# Fitting a nanobody to a Duganella DUF3757 protein

How can a binder cover methionines and aromatic rings while satisfying the polar and charged groups beside them? Burying hydrophobic surface is favorable, but polar groups stripped of water need new partners. This site on a DUF3757 domain-containing protein from Duganella poses that problem.

Target sequence: MKTCALFLAAWCVAAAASEQRIDCPKEIKRDTIQITRAPAGWTAFYPFEFQPGLPLNGAGLMWGPPSSMTMSKPDWTGKVGGRDTIKWLELGGRESGEKWMACYYGDHGQNDAILSRQINVAAIECTVTYPKQIGGALDIICKW

Starting nanobody: EVQLVESGGGLVQAGGSLRLSCVASGITYRLFGMAWYRQPPGNERDWVATIWGGRTNYADSVKGRFTVSRDNAKNTLYLQMNSLEPEDTATYYCWDAFRNIWGQGTLVTVSS

Modelled complex:
């Protein structure tokens, strides 16, 4: 309250550092999943409305959409505040190409499905922080 | 819980072949998004190959010489390395990209 008023011009300019938060959905609801093509001679039925969703298991950075298969290994892996944390550092400038965050989903620790979205191409650092408790949200922040 | 263990490294003469294996423990179903990396002595880890579902991709330096494959029944990822060159000398690591888990590595030495 008082702090912003005292240093408005310089502090507000300094706080203009850009960031993007990515909120992975906690699950993929099964009623959004279809058997799109049954094998010849067979009839498909998936009672998806009676099943729990595919849970979120993790996230990672990619150099293109998931179909490109250009996964980026983290530069740092460790714990921050007791939470498992992975970081990508020095992702390059605006001309280093497109960047995507992929959220991984599946039962029993399997990662069978991906939801993804594009990250600002100027991002130079991304951090994925895992929850302490199973089923919690991932904290994902990219900065430039 | 999930662990990756590489094997199959060793000493081989240039022009030779090796097949590396990466066995996953604690996983009973499939190795969906996996990659091989290598770390030459005194250098950083470099990407070698990725397998994602049924699709594969390779670093330019290994295209045509290396083949990644997977046997889900054995929870095993393979790297077939042919026409080996001294520049291929490195510790080879498998990486589960989706779980962010690395194996301990297996040393490949290619003598000239």
């Amino acid at each position: 309250m008082k702090t912003c008023a005292l240093f408005l011009a310089a502090w507000c300019v300094a706080a203009a550092a850009s960031e993007q938060r990515i909120d992975c959905p906690k699950e993929i609801k099964r009623d959004t999943i279809q058997i799109t093509r049954a094998p010849a001679g067979w009839t498909a039925f998936y009672p998806f409305e009676f099943q729990p969703g595919l849970p979120l298991n993790g996230a990672g950075l990619m150099w293109g959409p998931p179909s490109s298969m250009t996964m980026s290994k983290p530069d740092w892996t460790g714990k921050v505040g007791g939470r498992d944390t992975i970081k990508w550092l020095e992702l390059g400038g605006r001309e280093s190409g497109e960047k995507w965050m992929a959220c991984y989903y599946g039962d029993h620790g399997q990662n069978d499905a991906i939801l993804s979205r594009q990250i600002n191409v100027a991002a130079i650092e991304c951090t994925v922080t895992y929850p302490k408790q199973i089923g919690g949200a991932l904290d994902i922040i990219c900065k430039w | 819980e999930v662990q990756l263990v590489e094997s199959g490294g060793g000493l081989v003469q240039a022009g030779g072949s090796l097949r590396l294996s990466c066995v996953a423990s604690g996983i009973t179903y499939r190795l969906f998004g996996m990659a091989w990396y290598r770390q030459p002595p005194g250098n950083e880890r470099d990407w070698v190959a990725t397998i994602w579902g049924g699709r594969t991709n390779y670093a330019d330096s290994v295209k045509g010489r290396f083949t990644v494959s997977r046997d889900n029944a054995k929870n095993t990822l393979y790297l077939q390395m042919n026409s080996l060159e001294p520049e291929d000398t490195a510790t080879y690591y498998c990486w589960d990209a989706f779980r962010n888990i690395w194996g301990q590595g297996t040393l490949v030495t290619v003598s000239s």

Residues are numbered sequentially along each chain, not by an antibody scheme. All structures and binding effects here come from computation rather than experiment.

## CDR2 and its neighboring loops

What does Trp52Arg, in the binder's CDR2, do?

It makes a far poorer predicted binder. Trp52 lies against the target's Met62, Pro66, Met69, Met71 and Ile114, whereas the mutant cannot be placed reliably. A charge probably suits this hydrophobic patch badly. The starting design remains the current lead.

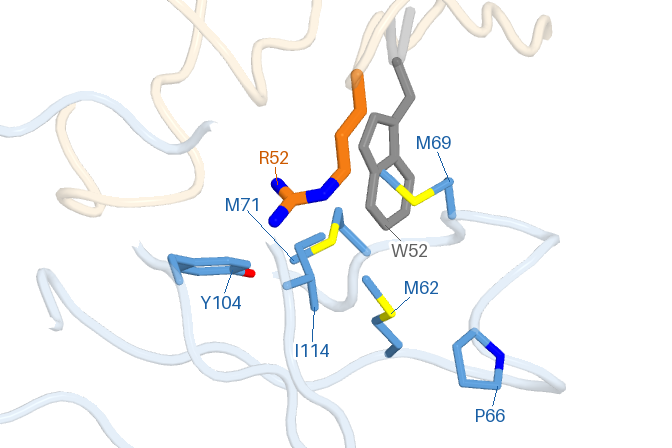
Trp52Arg, with the old side chain gray, the new one orange, and target residues including Met62, Met69 and Ile114 blue. Dashes in these pictures mark polar contacts in a single prediction; some don't hold up in repeat predictions, and the text doesn't count them.

How does Trp52Leu fare alongside Arg30Thr in CDR1?

Predicted binding is about the same, so neither edit is kept. Leu52 retains the target's Met69 and Ile114, while Thr30 gives up a salt bridge to target Asp112. The nanobody shifts, bringing its Phe32 against Asp112 and Ile114, and such gains may offset the losses.

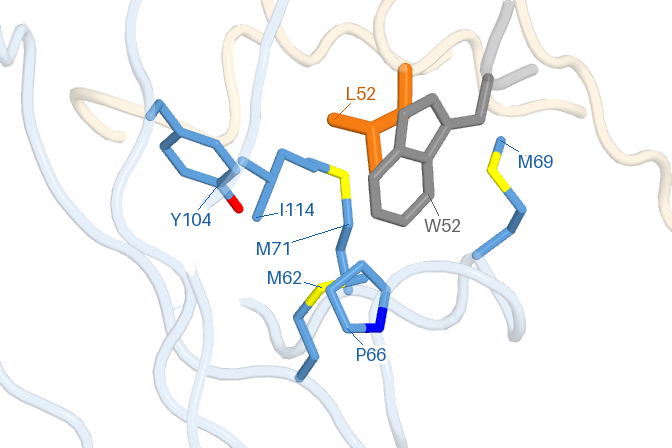
Trp52Leu beside target Met62, Pro66, Met69, Met71 and Ile114.

What if Arg30Thr and Trp52Leu are joined by Phe98Ser in CDR3?

This mutant is a better predicted binder, and all three edits carry forward. Phe98 contacts the target's Met71, Tyr104, Asn111 and Ile114; Ser98 instead makes a backbone hydrogen bond to target Tyr130. In the shifted pose, binder Phe32 meets Tyr104, Ala113 and Ile114. Only Phe98Ser separates this mutant from the previous one, suggesting that removing one ring lets another settle in.

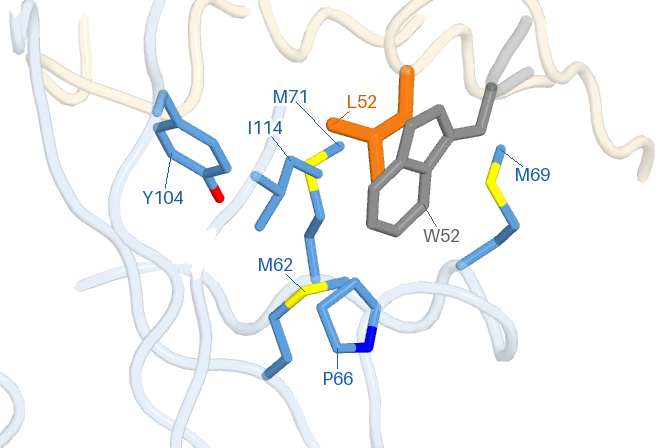
Trp52Leu in the triple mutant, near target Met69, Tyr104 and Ile114.

## CDR1 and the flanking contacts

What comes of adding a methyl group to CDR1 through Gly33Ala?

The edit is predicted to improve binding and joins the current lead. Glycine only grazes target Met71, whereas alanine rests on target Tyr104. Nearby, binder Tyr29 and Thr30 gain contacts with target Asn57. The methyl may both fill a gap and steady the loop.

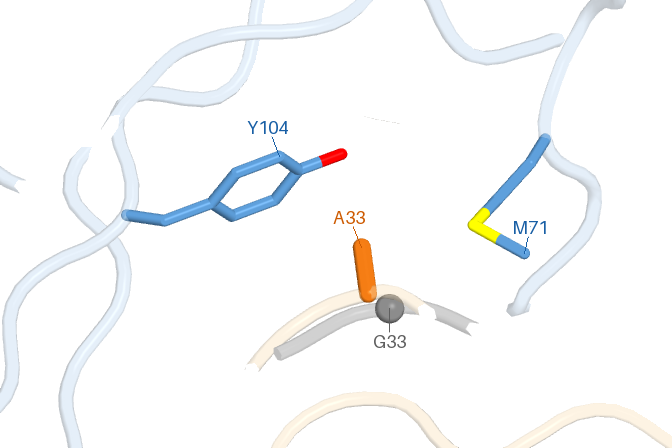
Gly33Ala with target Met71 and Tyr104.

How do Tyr29Leu in CDR1 and Leu52Ala in CDR2 act together?

They are predicted to impair binding severely. In the current lead, Tyr29 touches target Asn57, and Leu52 reaches target Met62, Met69, Tyr104 and Ile114. No dependable pose emerges for the mutant. Alanine may be too short to span that patch, but either edit could be responsible.

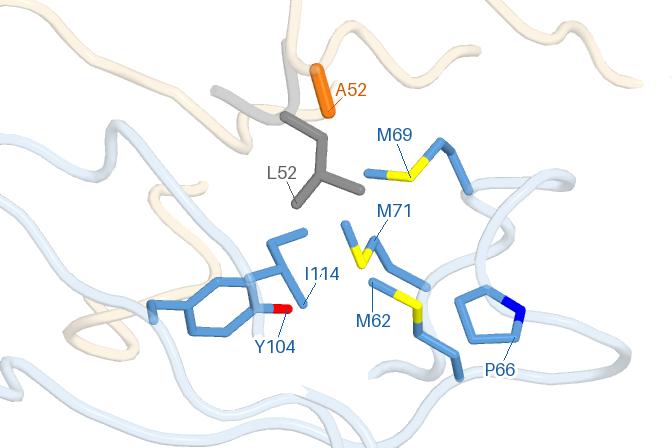
Leu52Ala facing target Met62, Met69, Tyr104 and Ile114.

## CDR3 and its partners

What is the effect of Asn100Phe in CDR3?

The result is a much poorer predicted binder. Asn100 sits against the target's Pro74 and hydrogen-bonds to its Thr77. A phenyl ring cannot make that bond and needs more room, which may explain why the mutant's placement is uncertain.

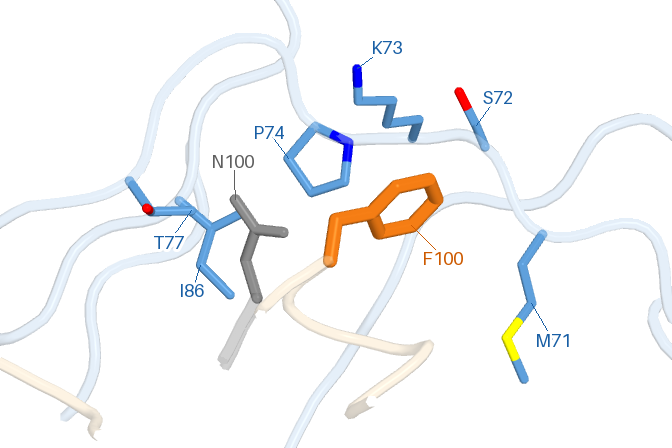
Asn100Phe near target Lys73, Pro74, Thr77 and Ile86.

Suppose CDR3 becomes more hydrophobic through Ser98Ile and Arg99Val. What follows?

The pair is predicted to impair binding. Ile98 keeps the backbone bond to target Tyr130 and adds contact with target Asn57. Val99, however, loses arginine's hydrogen bond to the Asn57 backbone, and binder Thr30 loses its bonds to that residue too. Extra packing apparently fails to repay the lost polar contacts.

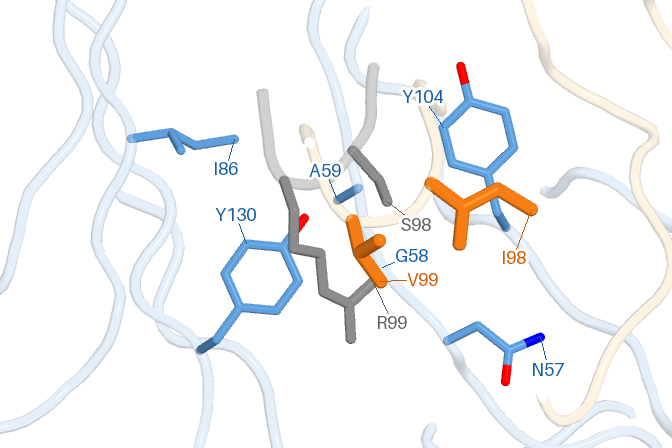
Ser98Ile and Arg99Val with target Asn57, Tyr104 and Tyr130.

What happens when CDR1 becomes more polar through Tyr29Asp and Ala33Ser?

This mutant is a far poorer predicted binder, with no trustworthy pose. Aspartate removes the ring that leans on target Asn57, and serine adds a hydroxyl where alanine meets target Tyr104. Either group could be costly to bury, and their effects cannot be separated.

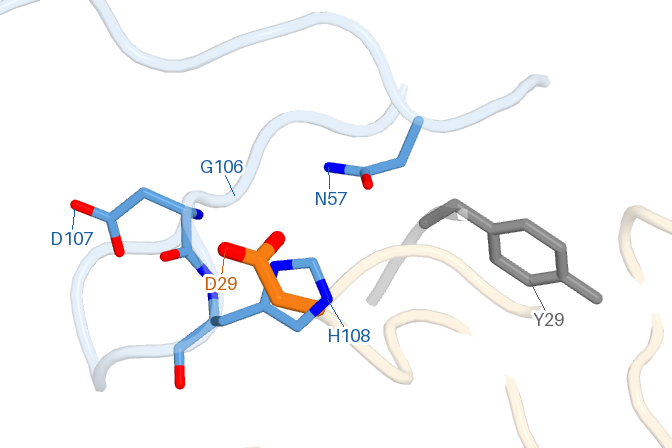
Tyr29Asp, overlaid on the earlier design's pose, near target Asn57, Asp107 and His108.

Where does pairing Phe32Leu in CDR1 with Asn100Arg in CDR3 leave the design?

Predicted binding is greatly impaired. Phe32 nestles among target Tyr104, Tyr105, Asp112, Ala113 and Ile114, while Asn100 bonds to target Thr77. Leucine may cover too little, or arginine may overshoot Thr77, but the mutant's structure is too uncertain to tell.

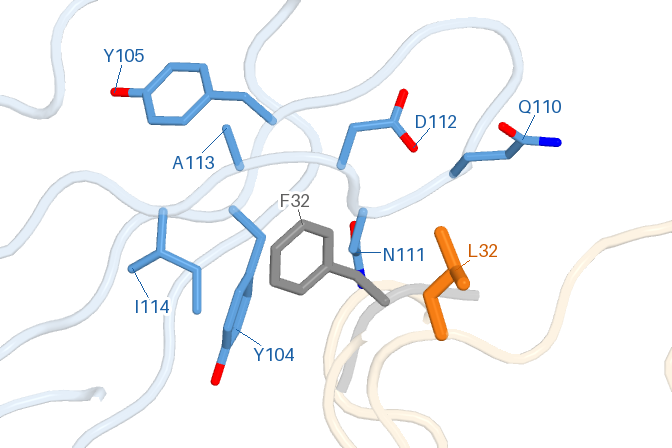
Phe32Leu among target Tyr104, Tyr105, Asp112, Ala113 and Ile114.

How does CDR3 respond to Ser98Met alone?

Methionine gives a poorer predicted binder. It keeps serine's contacts with target Tyr104 and Tyr130 and adds target Asn57 and Gly58, yet binder Thr30 loses a hydrogen bond to Asn57. As with isoleucine, bulk here seems to disturb a neighboring polar contact.

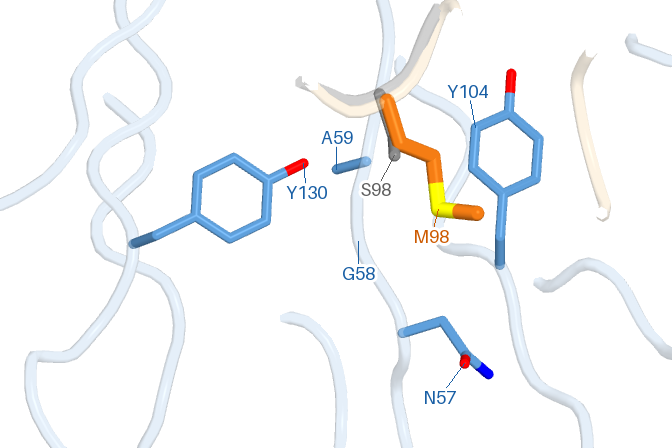
Ser98Met beside target Asn57, Gly58, Tyr104 and Tyr130.

## Across the CDR2 and CDR3 faces

What does Leu52Pro do in CDR2?

It is predicted to impair binding sharply, leaving no convincing pose. Proline probably cannot match leucine's reach across target Met62, Met69, Tyr104 and Ile114, and its constrained backbone may distort the loop.

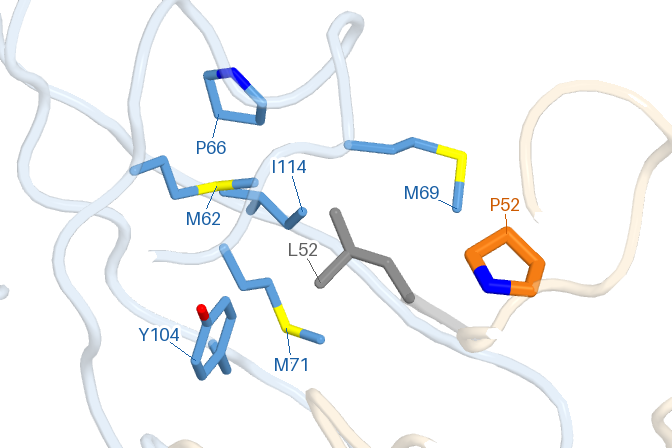
Leu52Pro, overlaid on the earlier design's pose, with target Met62, Met69, Tyr104 and Ile114.

And what of Gly54Leu in CDR2 with Ser98Tyr in CDR3?

Together they yield a much poorer predicted binder. Gly54 just brushes target Asp112, and Ser98 adjoins target Tyr104 and Tyr130; the mutant's contacts cannot be assigned. Crowding at 98 would fit the earlier results, although losing glycine's flexibility could also matter.

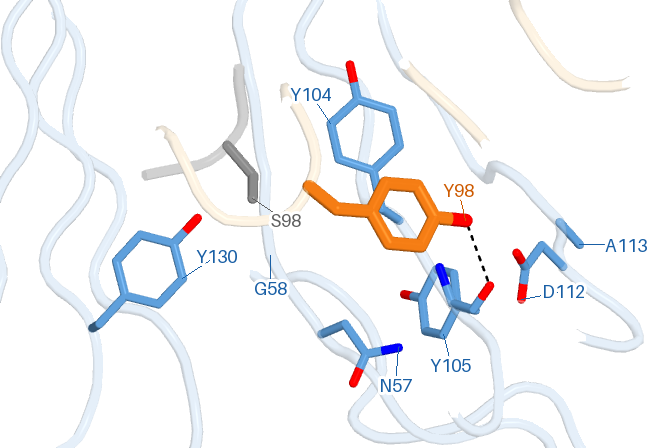
Ser98Tyr near target Asn57, Gly58, Tyr104 and Tyr130.

Does it matter if an aromatic ring moves from CDR1 to CDR2, through Phe32Leu and Leu52Tyr?

Yes, the mutant is a far poorer predicted binder. Tyr52 covers the same target residues as the original tryptophan, but Leu32 loses target Tyr105, Ala113 and Ile114, and binder Thr30 no longer bonds to target Asn57. Broad coverage of the methionines apparently cannot compensate, though neither edit is tested alone.

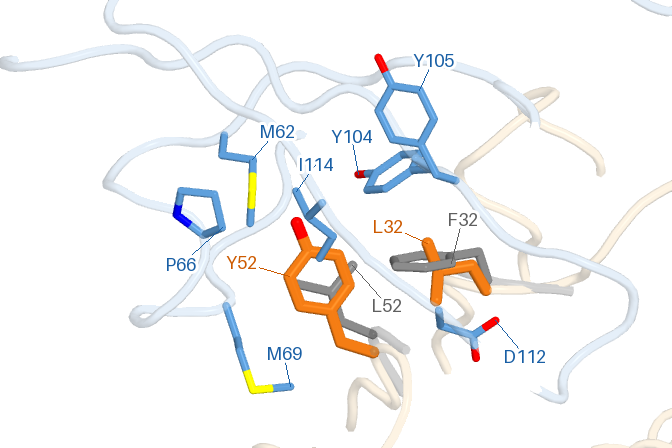
Leu52Tyr and Phe32Leu with target Met62, Met69, Tyr104, Asp112 and Ile114.

What results from combining Ser98Tyr and Asn100Arg within CDR3?

These edits are predicted to impair binding heavily, and the current lead again stands. Compact residues that bond to target Tyr130 and Thr77 give way to large ones. Crowding is plausible, but there is no reliable pose to confirm it.

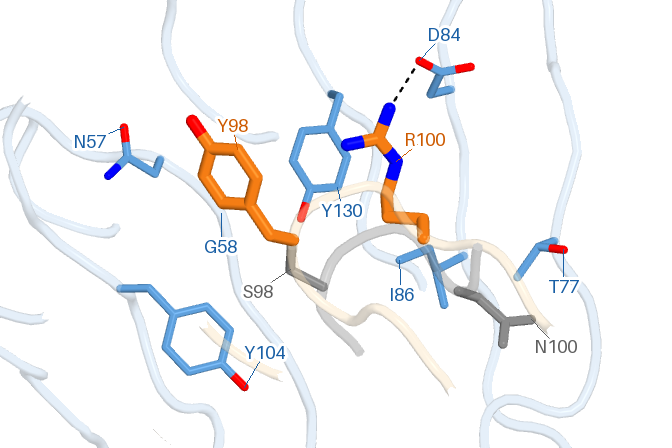
Asn100Arg and Ser98Tyr with target Asn57, Thr77, Tyr104 and Tyr130.

How do the binder's CDR2 edits Thr50Ile and Asn57Lys perform?

They make a better predicted binder, and both are kept. Thr50 touches target Met69 and Met71, whereas Ile50 touches only Met71. Binder residue 57 rests on Met69 before and after. Isoleucine and lysine's hydrocarbon stem may suit methionine better, but the contacts do not explain the gain.

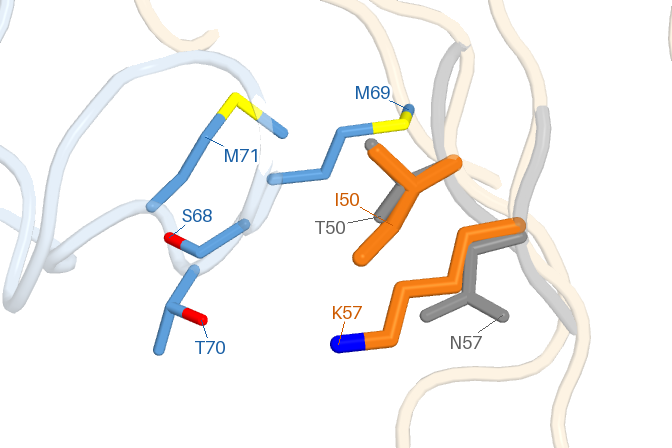
Asn57Lys and Thr50Ile beside target Ser68, Met69, Thr70 and Met71.

## The whole interface

The best design carries Arg30Thr, Gly33Ala, Thr50Ile, Trp52Leu, Asn57Lys and Phe98Ser. It is a far better predicted binder than the start, with a confidently modelled interface.

Final sequence: EVQLVESGGGLVQAGGSLRLSCVASGITYTLFAMAWYRQPPGNERDWVAIILGGRTKYADSVKGRFTVSRDNAKNTLYLQMNSLEPEDTATYYCWDASRNIWGQGTLVTVSS

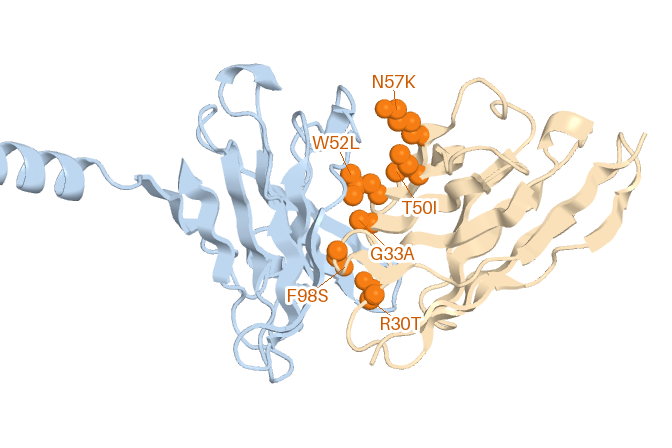
The final complex, with the target pale blue, the binder pale orange and side chains that differ from the start as orange spheres.

The predictions favor a closely fitted hydrophobic center. On the binder, that means aromatic Phe32 and small Ala33 against target Tyr104, with Leu52 bridging to the methionines. Binder Ile50 and Lys57, favored as a pair, cover target Met71 and Met69.

Around this center, the predictions favor hydrogen bonds: binder Thr30 and Arg99 to target Asn57, binder Ser98 through its backbone to target Tyr130, and binder Asn100 to target Thr77. Single edits argue against bulk at 98, arginine or proline at 52, and phenylalanine at 100. The case for keeping binder Tyr29, Phe32, Gly54 and Arg99 is less certain because it rests on paired edits. Above all, the predictions discourage adding hydrophobic contact at the expense of the surrounding hydrogen bonds.